Redesigning a minibinder against an ascovirus OTU domain-containing protein

Our target is an OTU domain-containing protein from an unclassified Ascovirus, or possibly one domain of it: MSKETIIKVIGDGSCLFRTLSILLTNSTNDKYHKVIRDRIILYIVKNWSEFQTMTHDKNGDNYMSPMEYALEMKDVKCMGGIAEIVAASRIYPFKFVVIRNGETYVSTTNDDCPLRKILFTGNDLTNGHFDAILNNTDESTHSYFFSPYQRIMNNKNTVH

We start from this 91-residue minibinder: MSIEEKLKELAEKLRKEFGDVEIDSAETDDGSFFVSIVIDDDDDDDDSNFFLMMSPDGNVIMIRVFTKDNEKVKELVKEFIKELEELLKKQ

The two are predicted to dock like this:
Amino acid sequence: MSKETIIKVIGDGSCLFRTLSILLTNSTNDKYHKVIRDRIILYIVKNWSEFQTMTHDKNGDNYMSPMEYALEMKDVKCMGGIAEIVAASRIYPFKFVVIRNGETYVSTTNDDCPLRKILFTGNDLTNGHFDAILNNTDESTHSYFFSPYQRIMNNKNTVH
Amino acid sequence: MSIEEKLKELAEKLRKEFGDVEIDSAETDDGSFFVSIVIDDDDDDDDSNFFLMMSPDGNVIMIRVFTKDNEKVKELVKEFIKELEELLKKQ
Repeated sequence: MSKETIIKVIGDGSCLFRTLSILLTNSTNDKYHKVIRDRIILYIVKNWSEFQTMTHDKNGDNYMSPMEYALEMKDVKCMGGIAEIVAASRIYPFKFVVIRNGETYVSTTNDDCPLRKILFTGNDLTNGHFDAILNNTDESTHSYFFSPYQRIMNNKNTVH
Repeated sequence: MSIEEKLKELAEKLRKEFGDVEIDSAETDDGSFFVSIVIDDDDDDDDSNFFLMMSPDGNVIMIRVFTKDNEKVKELVKEFIKELEELLKKQ
């Protein structure tokens, strides 16, 4: 029988990226949040035409350019959102499901990948928060499971 | 020498000093340039990473370094930035 445990994450603007660190390592380790943020920023700017319409600035508008996006998002106090979750699903071999108010809010399309759950709480976009949901049936971390975009591209998509 | 060749040179210099290094880059349609460098330390210590953004005219907009005040990394990155700025201005 599966058992889910919520791992609380500090609310410092990096909570999505700390949550991703916990989920990717299948542990309470949130220290990789800086690396994950930077990898996600690079992935999004590299694929800007796909991601621009998913990005949202403080006013809820799409960013106008990859430079504007990166300047804002590189700040460790800048919250990530849906664009960053989708990008994470492209970089790392997991299906991410965001739970909000007990319901699925976002579900990425990686149907044949192991599932990882993110808890989103809050009533106000300025006060929203992400926490990790670990499942006791998830496999142990293979040391630290970290598959940088460059390694994925070299191994599967860029070799001809 | 191309930007990719310069990136490979930087990666090799960093690998000689630090072991596992991953480097990736992107150039956007408007000519902005982005570089991410991750120094992957298998120990429990924080990974070191570097993120660079350059405007289309070759000016460095931002450098962010998350490392334990490693002066050799800073020096190699400064050297790389200078070479990259020269390459971009030659266009």

The site is mostly helical. Target residues L42, V45, P66, M67, A70 and L71 form a nonpolar patch, accompanied by charged D38, R39, K46 and K74. The binder lays its strands across this surface. Every structure and change in binding here comes from computer prediction, with none observed in an experiment.

Each variant is built on, and compared with, the current lead, which at first is the starting design. Replacements are always in the binder, and the residues they touch belong to the target.

We begin with E22I and I23P. Binder E22 forms a salt bridge with target R39, while I23 has no lasting contact. Predicted binding hardly changes. I22 only grazes R39 and F146, and the binder shifts, losing its D24 bridge to target K46 but gaining packing on L42 and a hydrogen bond to D38. Gains and losses may cancel, and we keep the starting design.

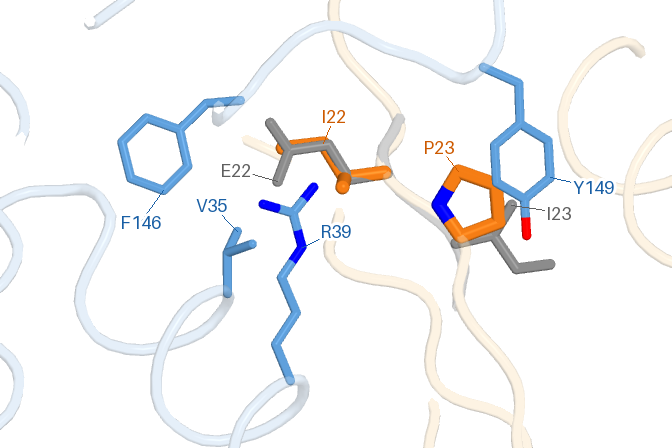
E22I and I23P near target R39 and F146, with the old binder superimposed on the new pose, old side chains gray, new ones orange and target residues blue. Only one of the repeated predictions is pictured each time, with dashes for its possible hydrogen bonds; only those that persist from model to model count as bonds in the text.

Next come D24E, A26L, M53A and F66M. The original D24 and A26 meet target K46, M53 rests on M67, A70 and L71, and F66 touches K34 and V76. This set is expected to hurt. No reliable pose emerges, but alanine plausibly leaves the nonpolar patch poorly covered.

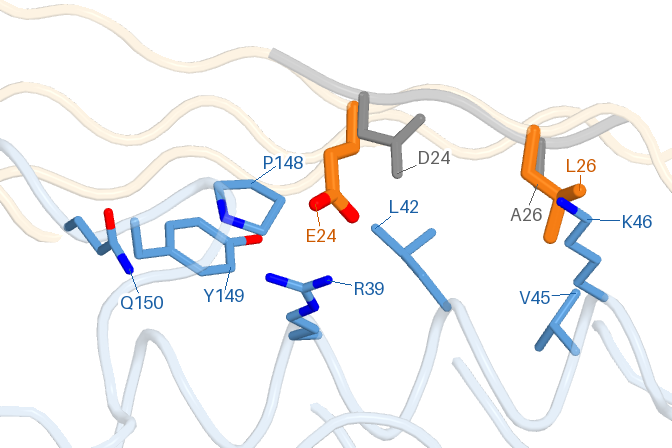
D24E and A26L near target L42, V45 and K46.

Now take D46E, D47Y, N49F and F51Y. Binder D46 and N49 only brush the target, D47 touches Y32, and F51 lies against D38, I41 and L42. The combination is expected to hurt. Its placement is uncertain, so crowding by the enlarged side chains is only a guess.

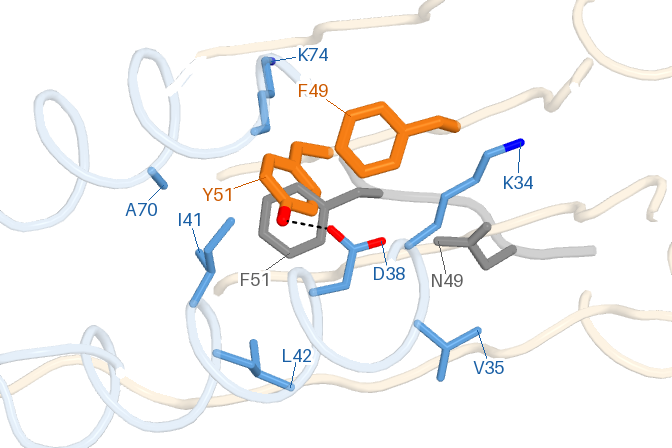
F51Y and N49F near target V35, D38 and L42.

M53E and M54L alter the third strand, where M53 covers the nonpolar patch and M54 skims target M67. They are expected to hurt badly. The new contacts are unresolved, though burying a carboxylate among nonpolar groups would probably be costly.

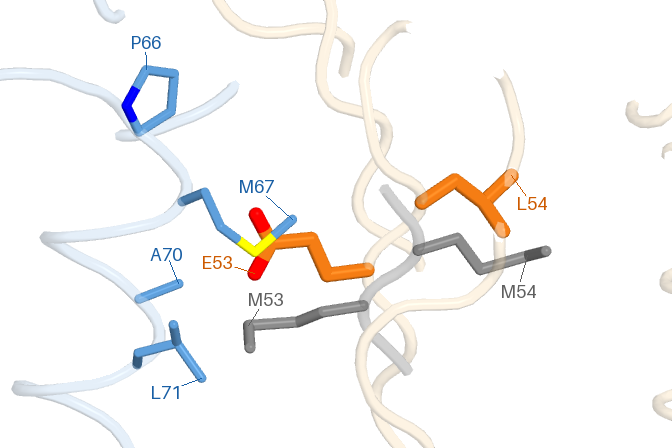
M53E and M54L, overlaid on the earlier pose, by target M67, A70 and L71.

On the first strand, E22K and A26D replace the partners of target R39 and K46. We expect this pair to hurt considerably. Without a dependable pose, we can only infer that lysine trades attraction to R39 for repulsion.

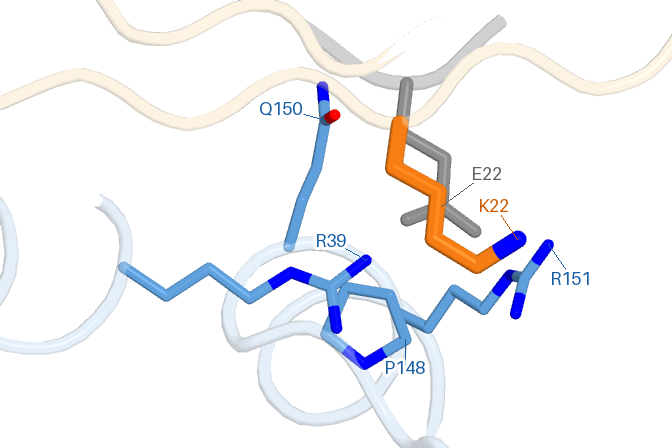
E22K, overlaid on the earlier pose, by target R39 and R151.

N49L and S55A change small polar residues that lightly touch the target, the former at K34, V35 and D38, the latter at M67. They are expected to hurt a great deal. The binder cannot be placed reliably, and those faint original contacts do not explain the loss.

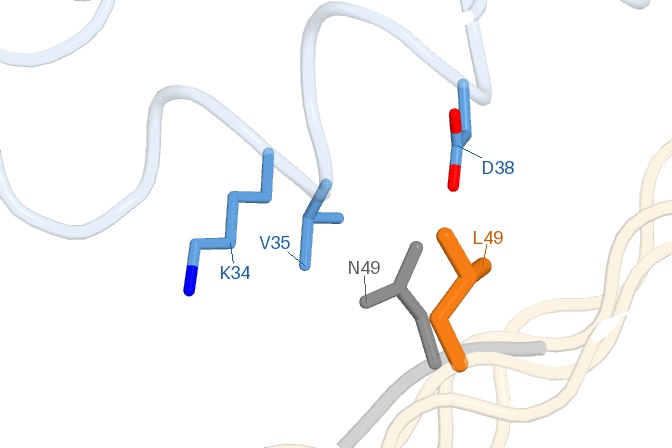
N49L, overlaid on the earlier pose, by target K34, V35 and D38.

Consider F34R with S55H. Binder F34 sits among target V45, P66, M67 and A70, and S55 grazes M67. The variant is expected to hurt. Its geometry is unclear, but a charged arginine seems a poor substitute for a ring in these oily surroundings.

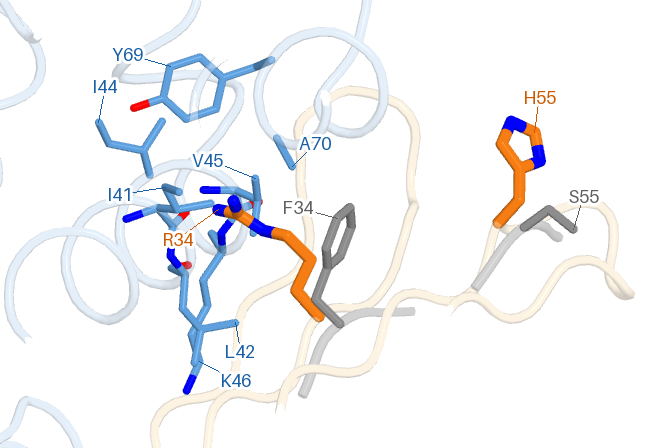
F34R and S55H, overlaid on the earlier pose, with target L42, V45 and A70.

Another variant combines D24L, D42Y, D45Y and F51I. Binder D24 pairs with target K46, loop residues D42 and D45 make little or no contact, and F51 meets D38, I41 and L42. Together these are expected to hurt. No clear pose results, although losing the salt bridge or the ring at 51 could contribute.

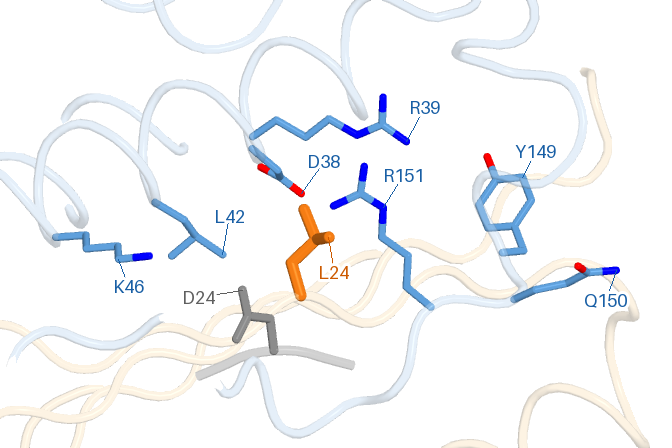
D24L near target R39, L42 and K46.

F34L and M53E change two residues that share target M67 and A70. This is expected to hurt severely. The arrangement is unresolved, but the large loss in both variants carrying M53E casts suspicion on that charge.

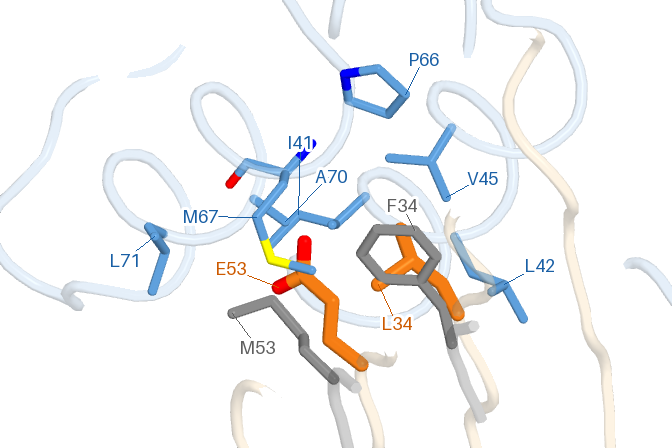
F34L and M53E, overlaid on the earlier pose, by target V45, M67 and A70.

We turn to E22Q, D24E, D44P and F51L. Binder E22 and D24 bridge to target R39 and K46, D44 makes a backbone hydrogen bond to K31, and F51 lies by L42. The set is expected to hurt. With no trustworthy pose, we cannot separate disturbed polar contacts from the missing ring.

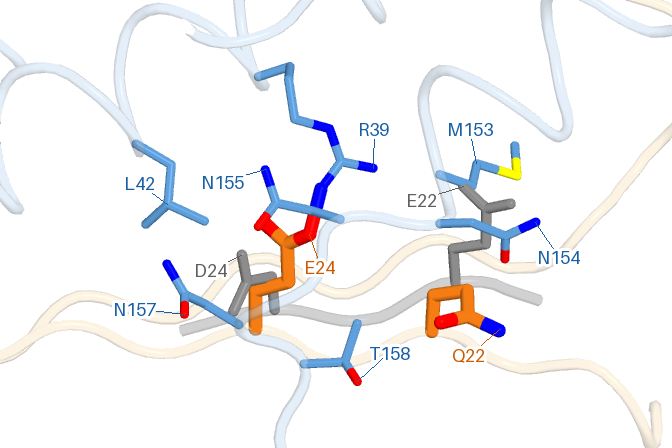
D24E and E22Q near target R39 and L42.

E22D shortens the acid facing target R39, while F34W enlarges the ring beside V45 and M67. The pair is expected to hurt. The new contacts are uncertain, but reach and shape may matter even when the chemistry is preserved.

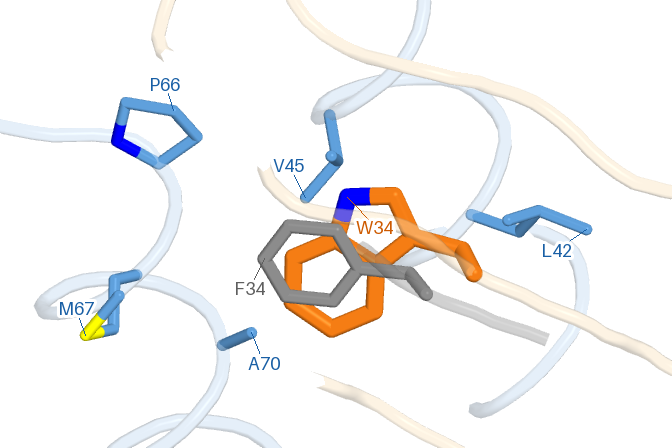
F34W near target V45, P66, M67 and A70.

E22K returns with D45E, changing the partner of target R39 and a loop residue that brushes K31. These replacements are expected to hurt. The pose is unsettled, though repulsion between the lysine and R39 would fit both E22K variants.

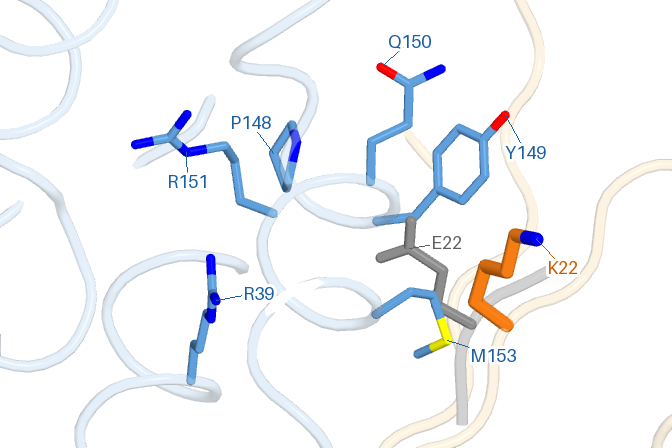
E22K near target R39, P148 and R151.

Now consider T28A and V38W. Binder T28 rests on target P66, and V38, on the second strand, touches V35. This variant is expected to help greatly, and becomes the current lead.

W38 reaches target Y32 and F146 as well as V35, while A28 meets V45 and P66. The binder shifts, bringing its A26 and F34 against target L42 and giving up contacts with K46. The broad tryptophan ring probably covers nonpolar surface beyond valine's reach, although neither replacement is tested alone.

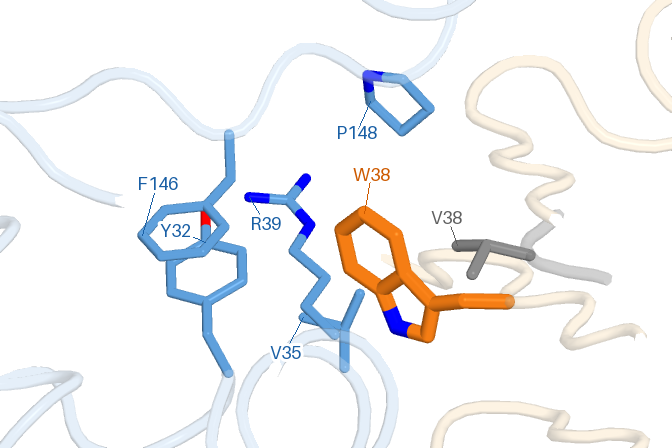
V38W near target Y32, V35 and F146.

On that background come E22M, A26M, F51N and I61V. Binder E22 now bridges to target R39 and R151, A26 touches L42, F51 meets D38, I41, L42 and K74, and I61 skims M67. We expect these to hurt badly. No convincing pose emerges, but a small polar asparagine would plausibly forfeit much of the ring's packing.

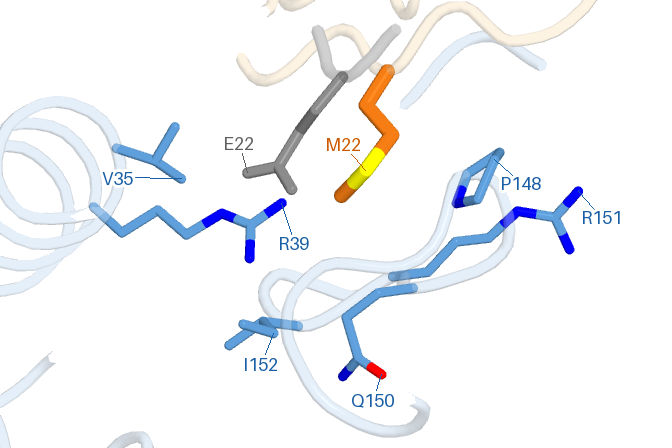
E22M near target R39, P148 and R151.

Next are V21A, A28Y, M53H and F66I. Binder V21 grazes target P148, A28 sits against V45 and P66, M53 against M67 and L71, and F66 against K34. The combination is expected to hurt severely. Its contacts are unknown; tyrosine may be too bulky, or histidine too polar.

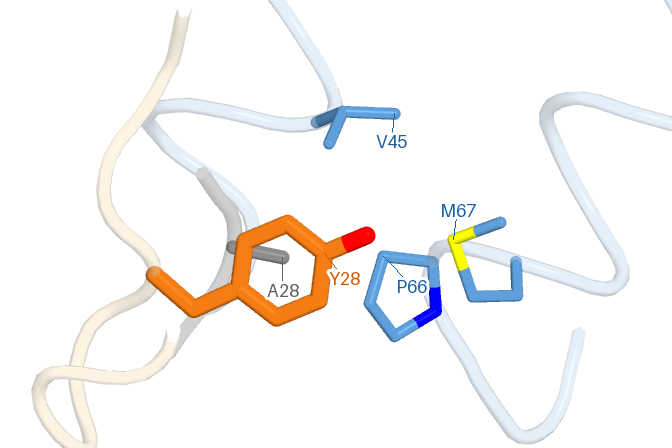
A28Y near target V45, P66 and M67.

Then we have I23V, D24E, D30N and F66A. Binder I23 has no stable contact, D24 brushes target L42, D30 touches P66, and F66 touches K34. These are expected to make little difference, so the current lead stays. E24 settles against L42, N30 loosens from P66, and binder E22 loses its bridge to R151. A66 still meets K34, suggesting that the ring there is dispensable.

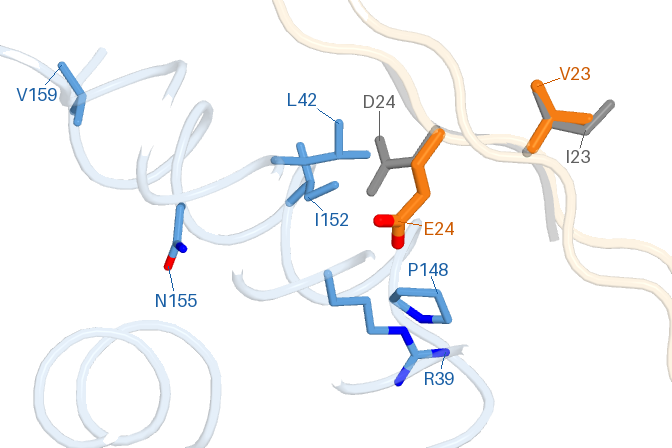
D24E and I23V near target R39 and L42.

Take E22L, S48I, M53I and I63F. Binder E22 pairs with target R39 and R151, M53 lies on M67 and L71, and S48 and I63 have no persistent contact. The set is expected to help, and becomes the current lead.

L22 nestles against target V35, F146 and P148, and I53 covers M67, A70 and L71, while I48 and F63 remain outside the interface. Binder D24 and D47 gain salt bridges to R39 and K34 respectively, though some packing elsewhere is lost. Perhaps leucine adds nonpolar contact while D24 takes over R39, but the credit belongs to the whole set.

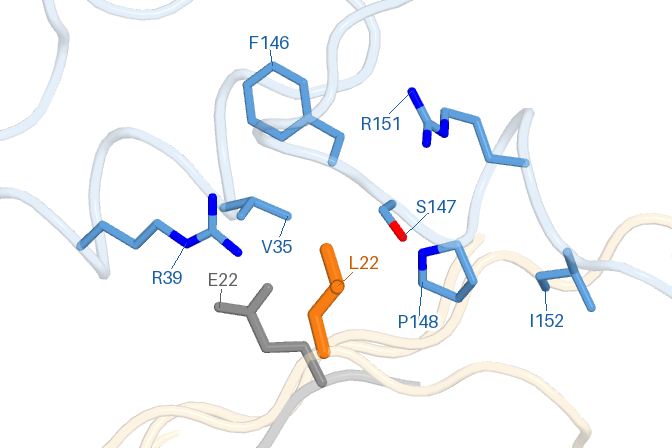
E22L near target V35, R39, F146 and P148.

That variant is the best overall, carrying E22L, T28A, V38W, S48I, M53I and I63F. Its interface is modelled with confidence, and it is predicted to bind far better than the start: MSIEEKLKELAEKLRKEFGDVLIDSAEADDGSFFVSIWIDDDDDDDDINFFLIMSPDGNVIMFRVFTKDNEKVKELVKEFIKELEELLKKQ

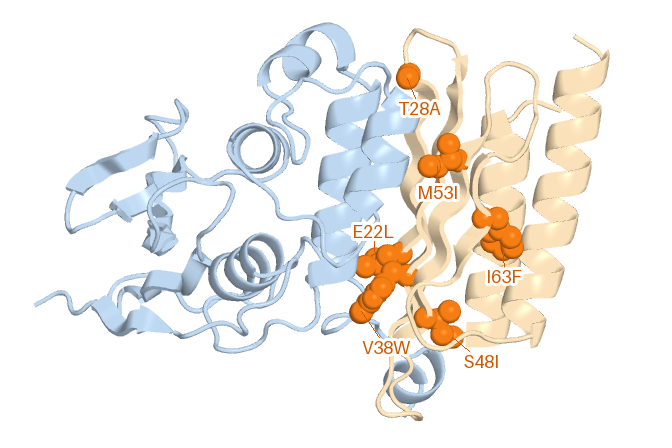
The final complex, with the target pale blue, the binder pale orange and side chains that differ from the start as orange spheres.

So what does this target want? The predictions favor a broad nonpolar face on the binder's strands. Phenylalanines at binder positions 34 and 51, with isoleucine or methionine at 53, cover the helical patch around target L42, M67 and A70. Tryptophan at 38 and leucine at 22 extend that face toward target Y32, V35, F146 and P148, and a small alanine at 28 fits beside P66. Around these, binder D24, D40 and D47 pair with target R39, K31 and K34 respectively, while binder S36 and N49 hydrogen-bond to target D38.

The predictions disfavor variants with charge at binder positions 34 or 53, lysine at 22, a bulky residue at 28, a nonpolar one at 49, or substitutes for either central phenylalanine. Nonpolar character alone is no guarantee, since isoleucine and methionine at 22 appear in variants with no predicted gain. Because every replacement comes with others, each of these preferences remains an inference.